Biochemist: An isoleucine juts from a loop of our target, C-type lectin domain family 17, member A-like isoform X2, from Saccostrea cucullata. An 84-residue minibinder is modelled against it.

The target: MEDITMIQVLILWSAPLLTCADCPTGWKNFQDKCYFLSHTLETWTGASIICQSYHSKLAEPNTHSEIGYLSSEVSSVSAGEFWVGITDIIAENQWIYDSSLTPIEITNWGPNEPDGQQGENCVIMSAWFHGKYADVECHTKRKFICERDKPLIGQIVG

The starting binder: DKKEERKEELMELLGIFFRNYYNKYPELGEKYGVNPENVEKILEKLSLEDLKELYKKFREVFQNGDPTEESLKKLFEELFKLAK

A model of the two together, with the target as the first chain:
């Protein structure tokens, strides 16, 4: 007699799909990542440090689907303005992902952005622009988005 | 000009990073004579290019999650060497 049932076979086939844990409480799930949209306001650097304490980074959207998802989330927040991990602090008008120091791959600027205002070296996603980017002064206080990969199940047990 | 504005912005961002991590590991700052009271004057001695390189090194330390005491030690050592 077989010791394996159809239920046991189905469980084995779904096991690779169960190796990634759910996102932490309070984080949103999209594709292979978890996102935290803050309720508190921080400077861009302060937000970056907070994301690091969550084992994450400021969000660095690099696919159209990711941008679309985050734009929708930002737009659902009244007057929402959220830091992302994009800056030109190294060289004016050379917008980079902060974690890798590489150029952004997809432009998502709002109308007339970036406007090149003095000292506007950091980027928000703005509900005013339907989630599109605007450059603002890094020292202003805004909400922020952290991103991280979904944790592996083994990491959660530990 | 734009160089001076860029330098001031980098100094301010690095100052915020330094103060945050000094509070985690104050003995590293004490060892290298770097503290919240003098960090701005130390950063003012650096050229714009040195400030850019220091910022890049800060980001490299944090690419893979929380910084360790050893990785922050390297950053404080670099700051001290550049300030000479």
């Amino acid at each position: 007699m077989e010791d394996i049932t159809m239920i046991q076979v189905l469980i084995l086939w779904s096991a690779p799909l169960l190796t990634c844990a759910d996102c932490p409480t309070g984080w949103k799930n999209f594709q292979d990542k978890c996102y935290f949209l803050s309720h508190t306001l921080e400077t861009w650097t302060g937000a970056s440090i907070i994301c690091q304490s969550y084992h994450s980074k400021l969000a660095e959207p690099n696919t159209h689907s990711e941008i679309g998802y985050l734009s929708s989330e930002v737009s659902s927040v009244s007057a929402g303005e959220f830091w992302v991990g994009i800056t030109d602090i190294i060289a004016e008008n050379q917008w980079i992902y902060d974690s890798s120091l590489t150029p952004i791959e997809i432009t998502n600027w709002g109308p007339n952005e970036p406007d090149g205002q003095q000292g506007e070296n950091c980027v928000i996603m703005s509900a005013w622009f339907h989630g599109k980017y605007a450059d603002v002064e890094c020292h202003t206080k805004r909400k922020f988005i952290c991103e991280r990969d979904k944790p592996l199940i083994g990491q959660i047990v530990g | 000009d734009k160089k001076e504005e860029r330098k001031e912005e980098l100094m301010e961002l690095l100052g915020i990073f330094f103060r945050n991590y000094y509070n985690k590991y104050p003995e590293l700052g004490e060892k290298y004579g770097v503290n919240p009271e003098n960090v701005e004057k130390i950063l003012e001695k650096l050229s714009l290019e040195d400030l850019k390189e220091l910022y890049k090194k800060f980001r490299e330390v944090f690419q893979n999650g929380d910084p360790t005491e050893e990785s922050l030690k390297k950053l404080f050592e670099e700051l001290f060497k550049l300030a000479k």

Structural biologist: That is target I89, and the binder's first and fourth helices meet around it. All these structures and outcomes come from a prediction model, and real binding may differ.

Biochemist: Binder L13 packs on target I89. Suppose the first trial swaps in L13→M. Is that an upgrade?

Structural biologist: Yes, a large predicted upgrade, and it becomes the running best. Methionine keeps I89 and adds target W44 and C138. Its longer, flexible chain probably fills hydrophobic space that leucine cannot reach.

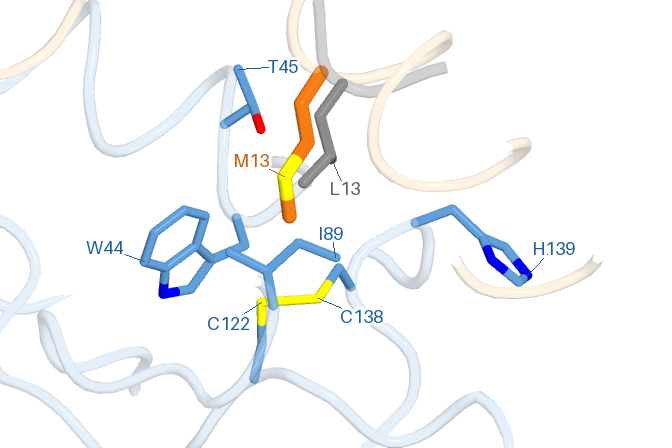
L13→M near target W44, I89 and C138, with the old side chain gray, the new one orange and target residues blue. Here and below, any dashes link polar atoms that lie close in one sampled model; the discussion ignores those that don't recur across predictions.

Biochemist: K2 rests on target Q118. Does K2→H hurt binding?

Structural biologist: No, predicted binding is essentially unchanged, so K2 stays. Histidine makes no steady contact, which suggests this one matters little.

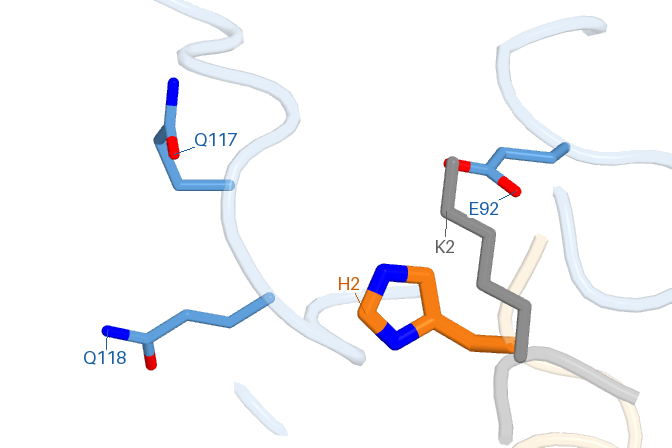
K2→H near target E92 and Q118.

Biochemist: E9 packs on target I89 and C138, and Y21 hydrogen-bonds to target Q52. With E9→K and Y21→R, does binding get stronger?

Structural biologist: No, it is predicted to weaken. Lysine trades its partners for target G119, and arginine only grazes Q52. Either loss could be responsible.

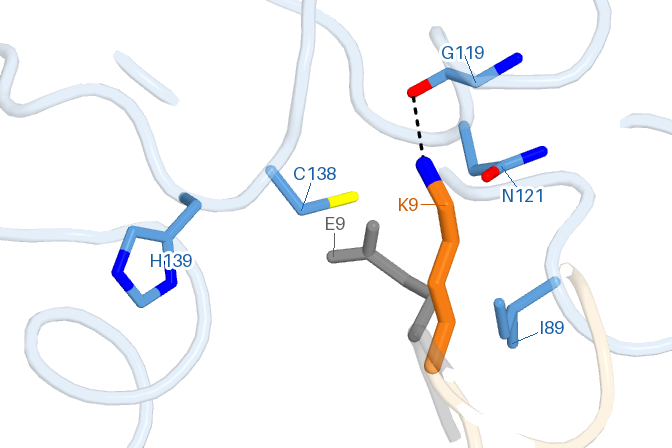
E9→K near target I89, G119 and C138.

Biochemist: R59 salt-bridges target D98 and packs on L101, while Q63 brushes target S99 and S100. If we make R59→K and Q63→A, do we lose affinity?

Structural biologist: No, we gain it in the model, and both carry forward. Lysine keeps the same partners and alanine still brushes S99, so the contacts don't explain the gain.

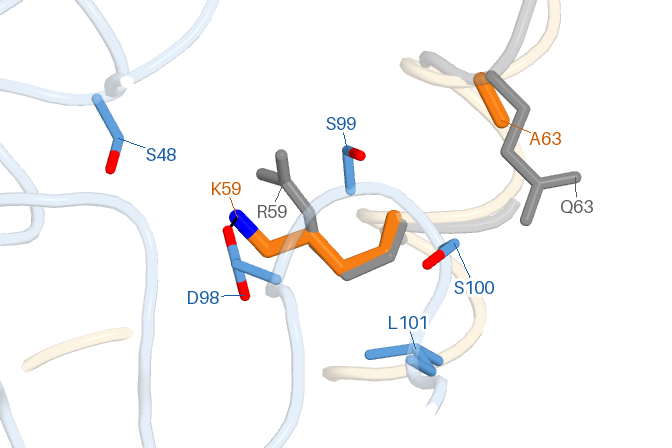
R59→K and Q63→A near target D98, S99 and L101.

Biochemist: N20 packs on target I49, K52 lies on target I90 and hydrogen-bonds to its backbone, and A63 skims target S99. Which binds more tightly, the running best or a variant with N20→Q, K52→F and A63→K?

Structural biologist: The running best, by a wide predicted margin. Glutamine keeps I49 and K63 finds no steady partner. Phenylalanine packs on I90 but cannot donate the hydrogen bond, a plausible cost.

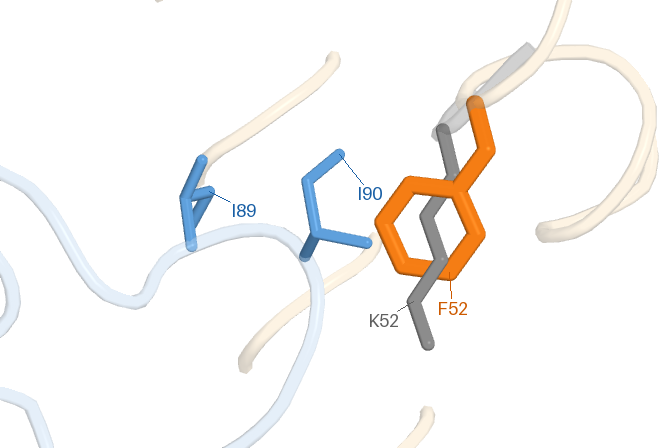
K52→F near target I89 and I90.

Biochemist: R6 hydrogen-bonds to the backbone of target D88 and I89 and salt-bridges E92. F62 packs on target Q52. Tell me plainly whether R6→A with F62→L helps or harms.

Structural biologist: It harms predicted binding greatly. Both replacements hardly reach the target, and binder M13 loses C138. I suspect mainly the loss of arginine's polar network, though this trial doesn't isolate it.

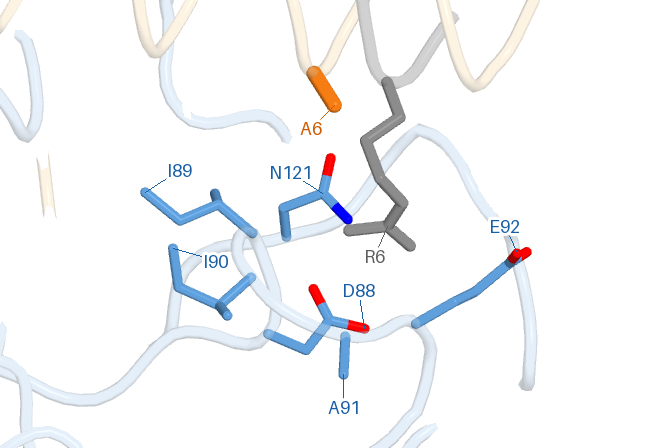
R6→A near target D88, I89 and E92.

Biochemist: E5 packs on target Q118, E9 on I89 and C138, and I16 on T45. Suppose we swap in E5→K, E9→T and I16→E. An upgrade?

Structural biologist: Yes, a predicted upgrade, and all three join the running best. Lysine adds target G119, threonine preserves the packing, and glutamate keeps T45 while hydrogen-bonding to target T43. That bond may help, as may removing negative charge near target E92 and E137.

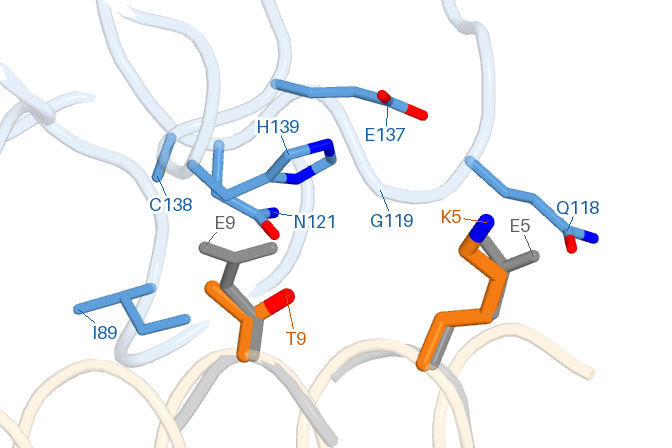
E9→T and E5→K near target I89, Q118, G119 and C138.

Biochemist: Y55 packs on target I89 and hydrogen-bonds to D98. R6 still holds the I89 loop, and F62 meets target Q52. Do R6→L, Y55→I and F62→M hurt?

Structural biologist: Yes, predicted binding suffers badly. Leucine keeps only I89 packing and isoleucine just grazes target I90, although methionine adds target I49. Greasy side chains at 6 and 55 cannot replace the hydrogen bonds, which probably matters.

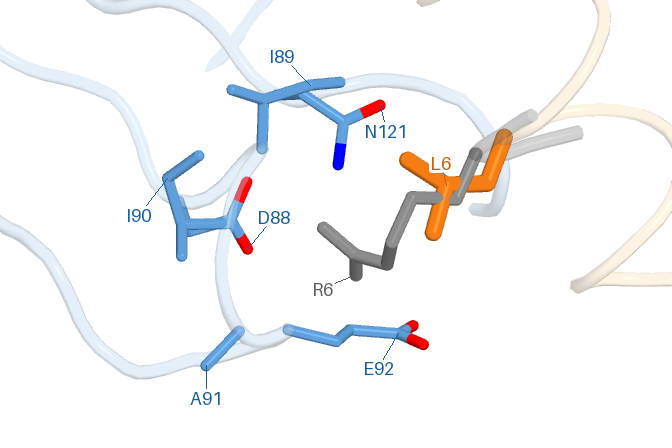
R6→L near target D88, I89 and E92.

Biochemist: K2 now touches target E92 and Q118, and K59 salt-bridges target D98. With K2→H and K59→S, does binding strengthen?

Structural biologist: No, it is expected to stay about the same, and neither is kept. Histidine retains Q118. Serine hydrogen-bonds to D98, perhaps standing in for the salt bridge.

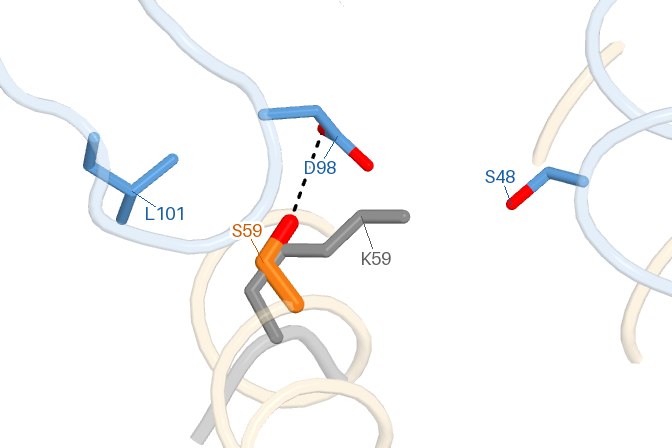
K59→S near target D98 and L101.

Biochemist: K2 touches target E92 and Q118, K5 meets Q118 and G119, R6 holds the loop, and F17 covers T45 and I49. Do K2→L, K5→R, R6→V and F17→W lose affinity?

Structural biologist: Yes, predicted affinity falls sharply, and the binder shifts. R5 takes over bonds to target E92 and the I89 backbone, but the other three barely make contact, and binder M13 loses target W44. An arginine at 5 apparently cannot compensate here.

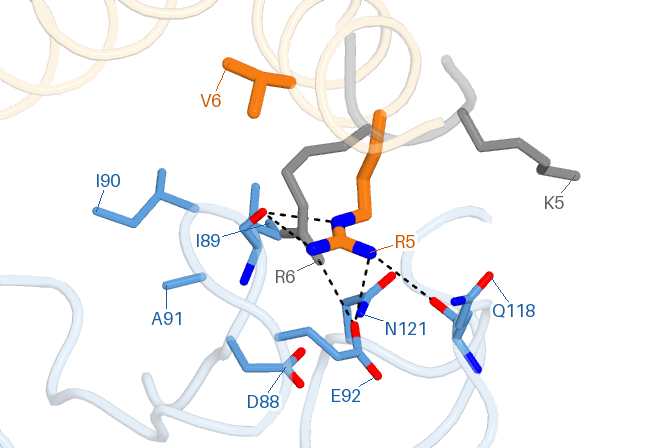
K5→R and R6→V near target I89, E92 and Q118, with the old binder laid onto the new pose.

Biochemist: E16 hydrogen-bonds to target T43, and Y55 and K59 both engage target D98. Compare E16→Y, Y55→A and K59→Y with the running best. Which binds more tightly?

Structural biologist: The running best is predicted to, by far. The model cannot place this variant confidently, so its contacts are unknown. Disturbing polar partners on both helices may be too much.

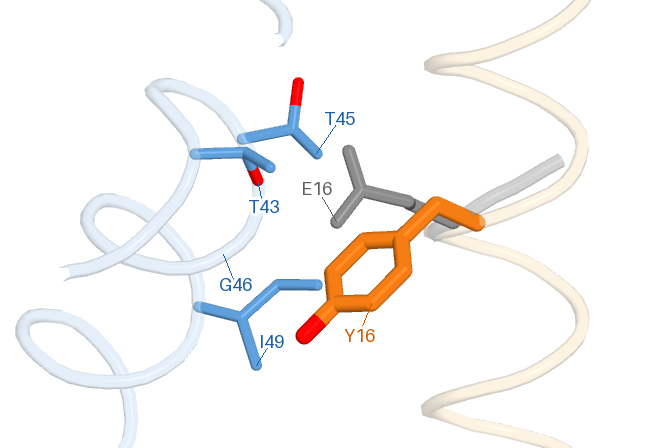
E16→Y near target T43 and T45, with the variant laid onto the earlier design's pose.

Biochemist: D1 skims target Q118, F17 packs on T45 and I49, N20 on I49, and F62 on Q52. Plainly, do D1→N, F17→L, N20→H and F62→M help or harm?

Structural biologist: They help, by prediction, and all carry forward. N1 has no steady contact, while leucine and histidine keep the old partners. M62 adds a backbone hydrogen bond to target Q52, and binder K59 gains one to target S48, though D66 loses its own. The helices may sit better, but no single mutation earns the credit.

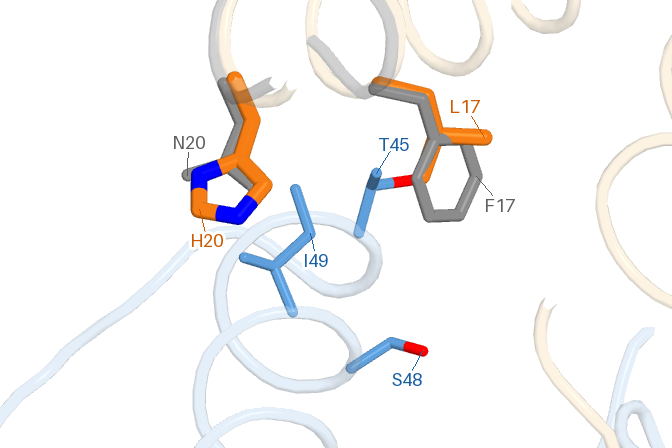
F17→L and N20→H near target T45, S48 and I49.

Biochemist: R6 holds the loop, E16 bonds to target T43, K56 packs on I90 and L101, and M62 bonds to Q52. Would R6→N, E16→N, K56→H and M62→Y be an upgrade?

Structural biologist: No, a large predicted downgrade. Histidine and tyrosine keep the packing, but the hydrogen bonds from 6, 16 and 62 vanish. Both asparagines are probably too short.

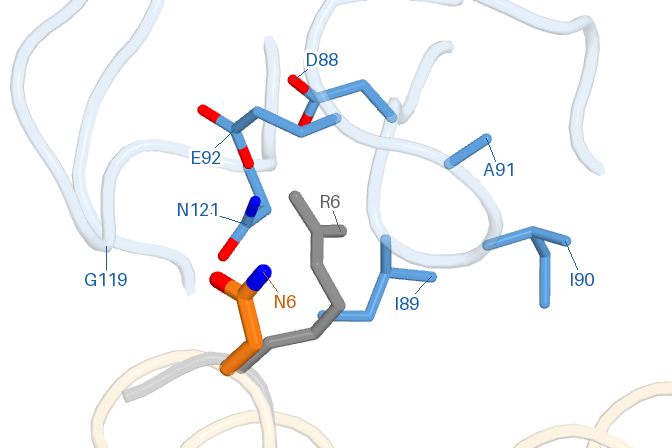
R6→N near target D88, I89 and E92.

Biochemist: K5 rests on target Q118, with R6 on the loop and E16 on target T43. Do K5→R, R6→N and E16→D hurt?

Structural biologist: Yes, they hurt predicted binding. R5 adds target G119, but N6 only brushes the loop. Aspartate keeps the charge yet loses T43, suggesting that reach matters.

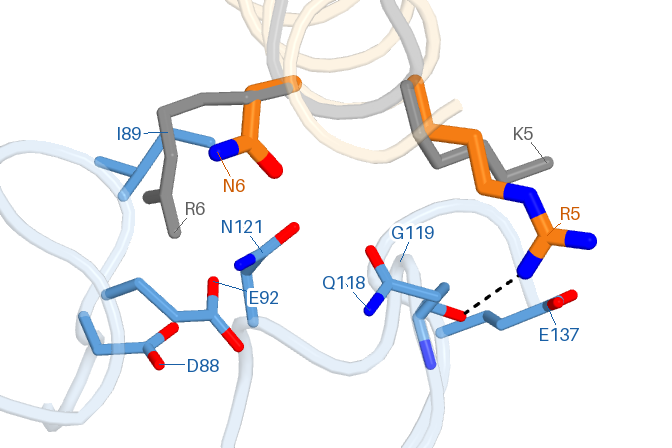
R6→N and K5→R near target I89, E92, Q118 and G119.

Biochemist: L10 packs on target I89, E16 bonds to T43, and K52 to the I90 backbone. With L10→N, E16→D and K52→F, is binding stronger?

Structural biologist: No, it is predicted to be much weaker. Both hydrogen bonds go, and binder R6 loses target D88. N10 still meets I89, but a polar amide probably suits that surface poorly.

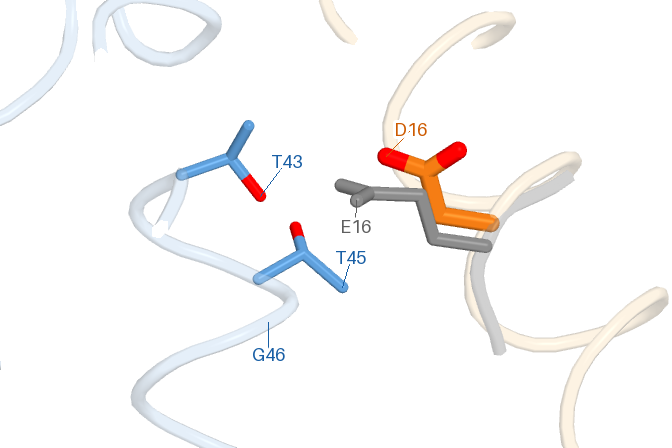
E16→D near target T43 and T45.

Biochemist: K5 touches target Q118, and Y55 spans target I89 and D98. Do we lose affinity with K5→Q and Y55→R?

Structural biologist: Yes, predicted affinity falls, even though glutamine bonds to the target's G119 backbone and arginine salt-bridges D98. Binder K56 loses target L101 and K59 loses S48, so tyrosine's ring may seat this helix better.

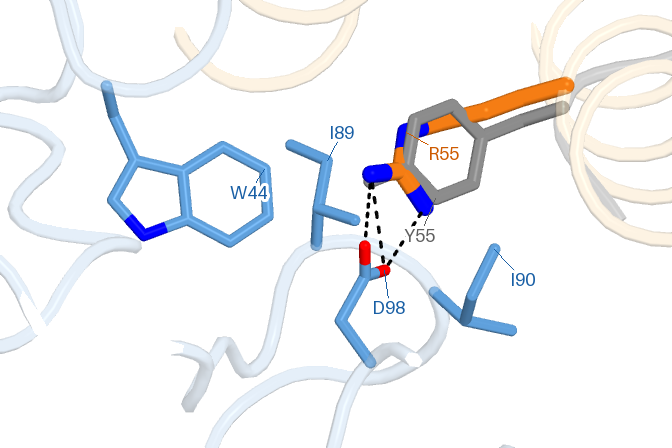
Y55→R near target I89 and D98.

Biochemist: R6 holds the loop, Y21 skims target Q52, and D66 skims target Q52 and H55. Which is tighter, the running best or R6→N with Y21→W and D66→A?

Structural biologist: The running best, in the model. All three replacements make only glancing contact. Since 21 and 66 were already marginal, losing arginine is the likeliest cause.

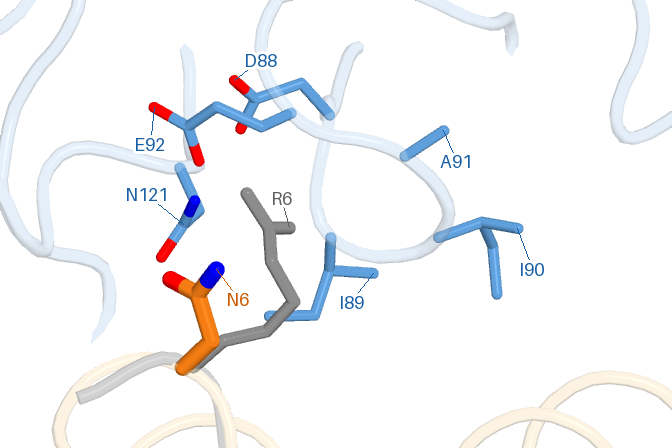
R6→N near target D88, I89 and E92.

Biochemist: E16 bonds to target T43, L17 covers T45 and I49, N38 has no steady contact, and K59 engages S48 and D98. Do E16→M, L17→Q, N38→T and K59→A help or harm?

Structural biologist: They harm predicted binding. M16 and Q17 keep only T45, T38 stays clear, and A59 meets only target L101. The lost polar bonds and I49 packing could all contribute.

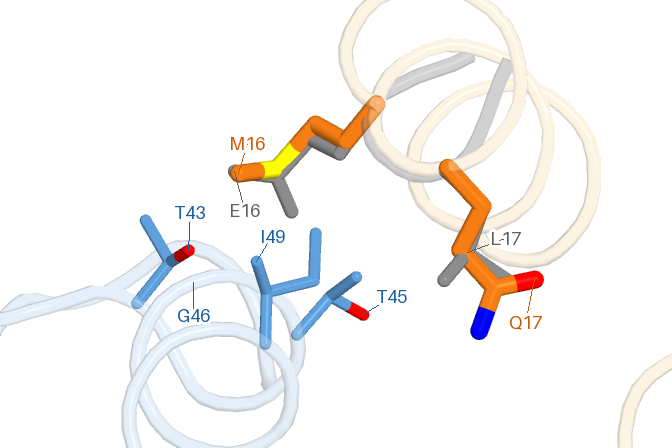
E16→M and L17→Q near target T43, T45 and I49.

Biochemist: Which design comes out best, and what does this target want?

Structural biologist: The one from trial 12, predicted to bind far better than the start: NKKEKRKETLMEMLGELFRHYYNKYPELGEKYGVNPENVEKILEKLSLEDLKELYKKFKEVMANGDPTEESLKKLFEELFKLAK

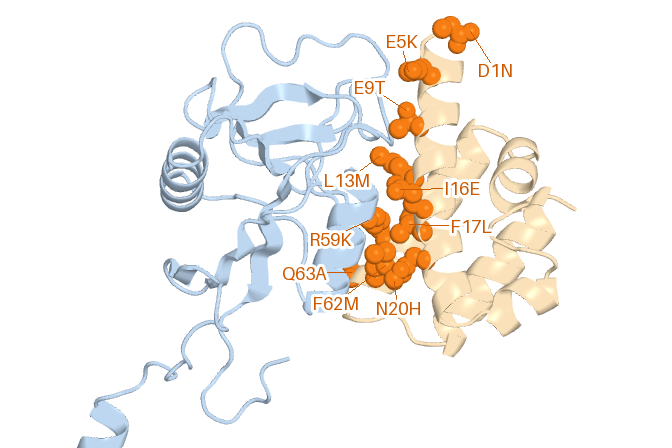
The whole final complex, with the target pale blue, the binder pale orange and side chains that differ from the start as orange spheres.

The predictions favor hydrophobic packing around target I89, from binder T9, L10, Y55 and especially M13, which also reaches W44 and C138 and is the only gain traced to one mutation. Beside that, they favor polar side chains with reach: R6 for the target's loop backbone and E92, E16 for T43, K52 for the I90 backbone, and Y55's hydroxyl for D98. L17 and H20 cover target I49, and M62 meets Q52. Position 2 looks tolerant, and 59 takes lysine or serine, both able to engage D98.

The predictions argue against replacing R6, shortening E16, putting phenylalanine at 52 or giving up tyrosine at 55, although each warning comes from combined mutations.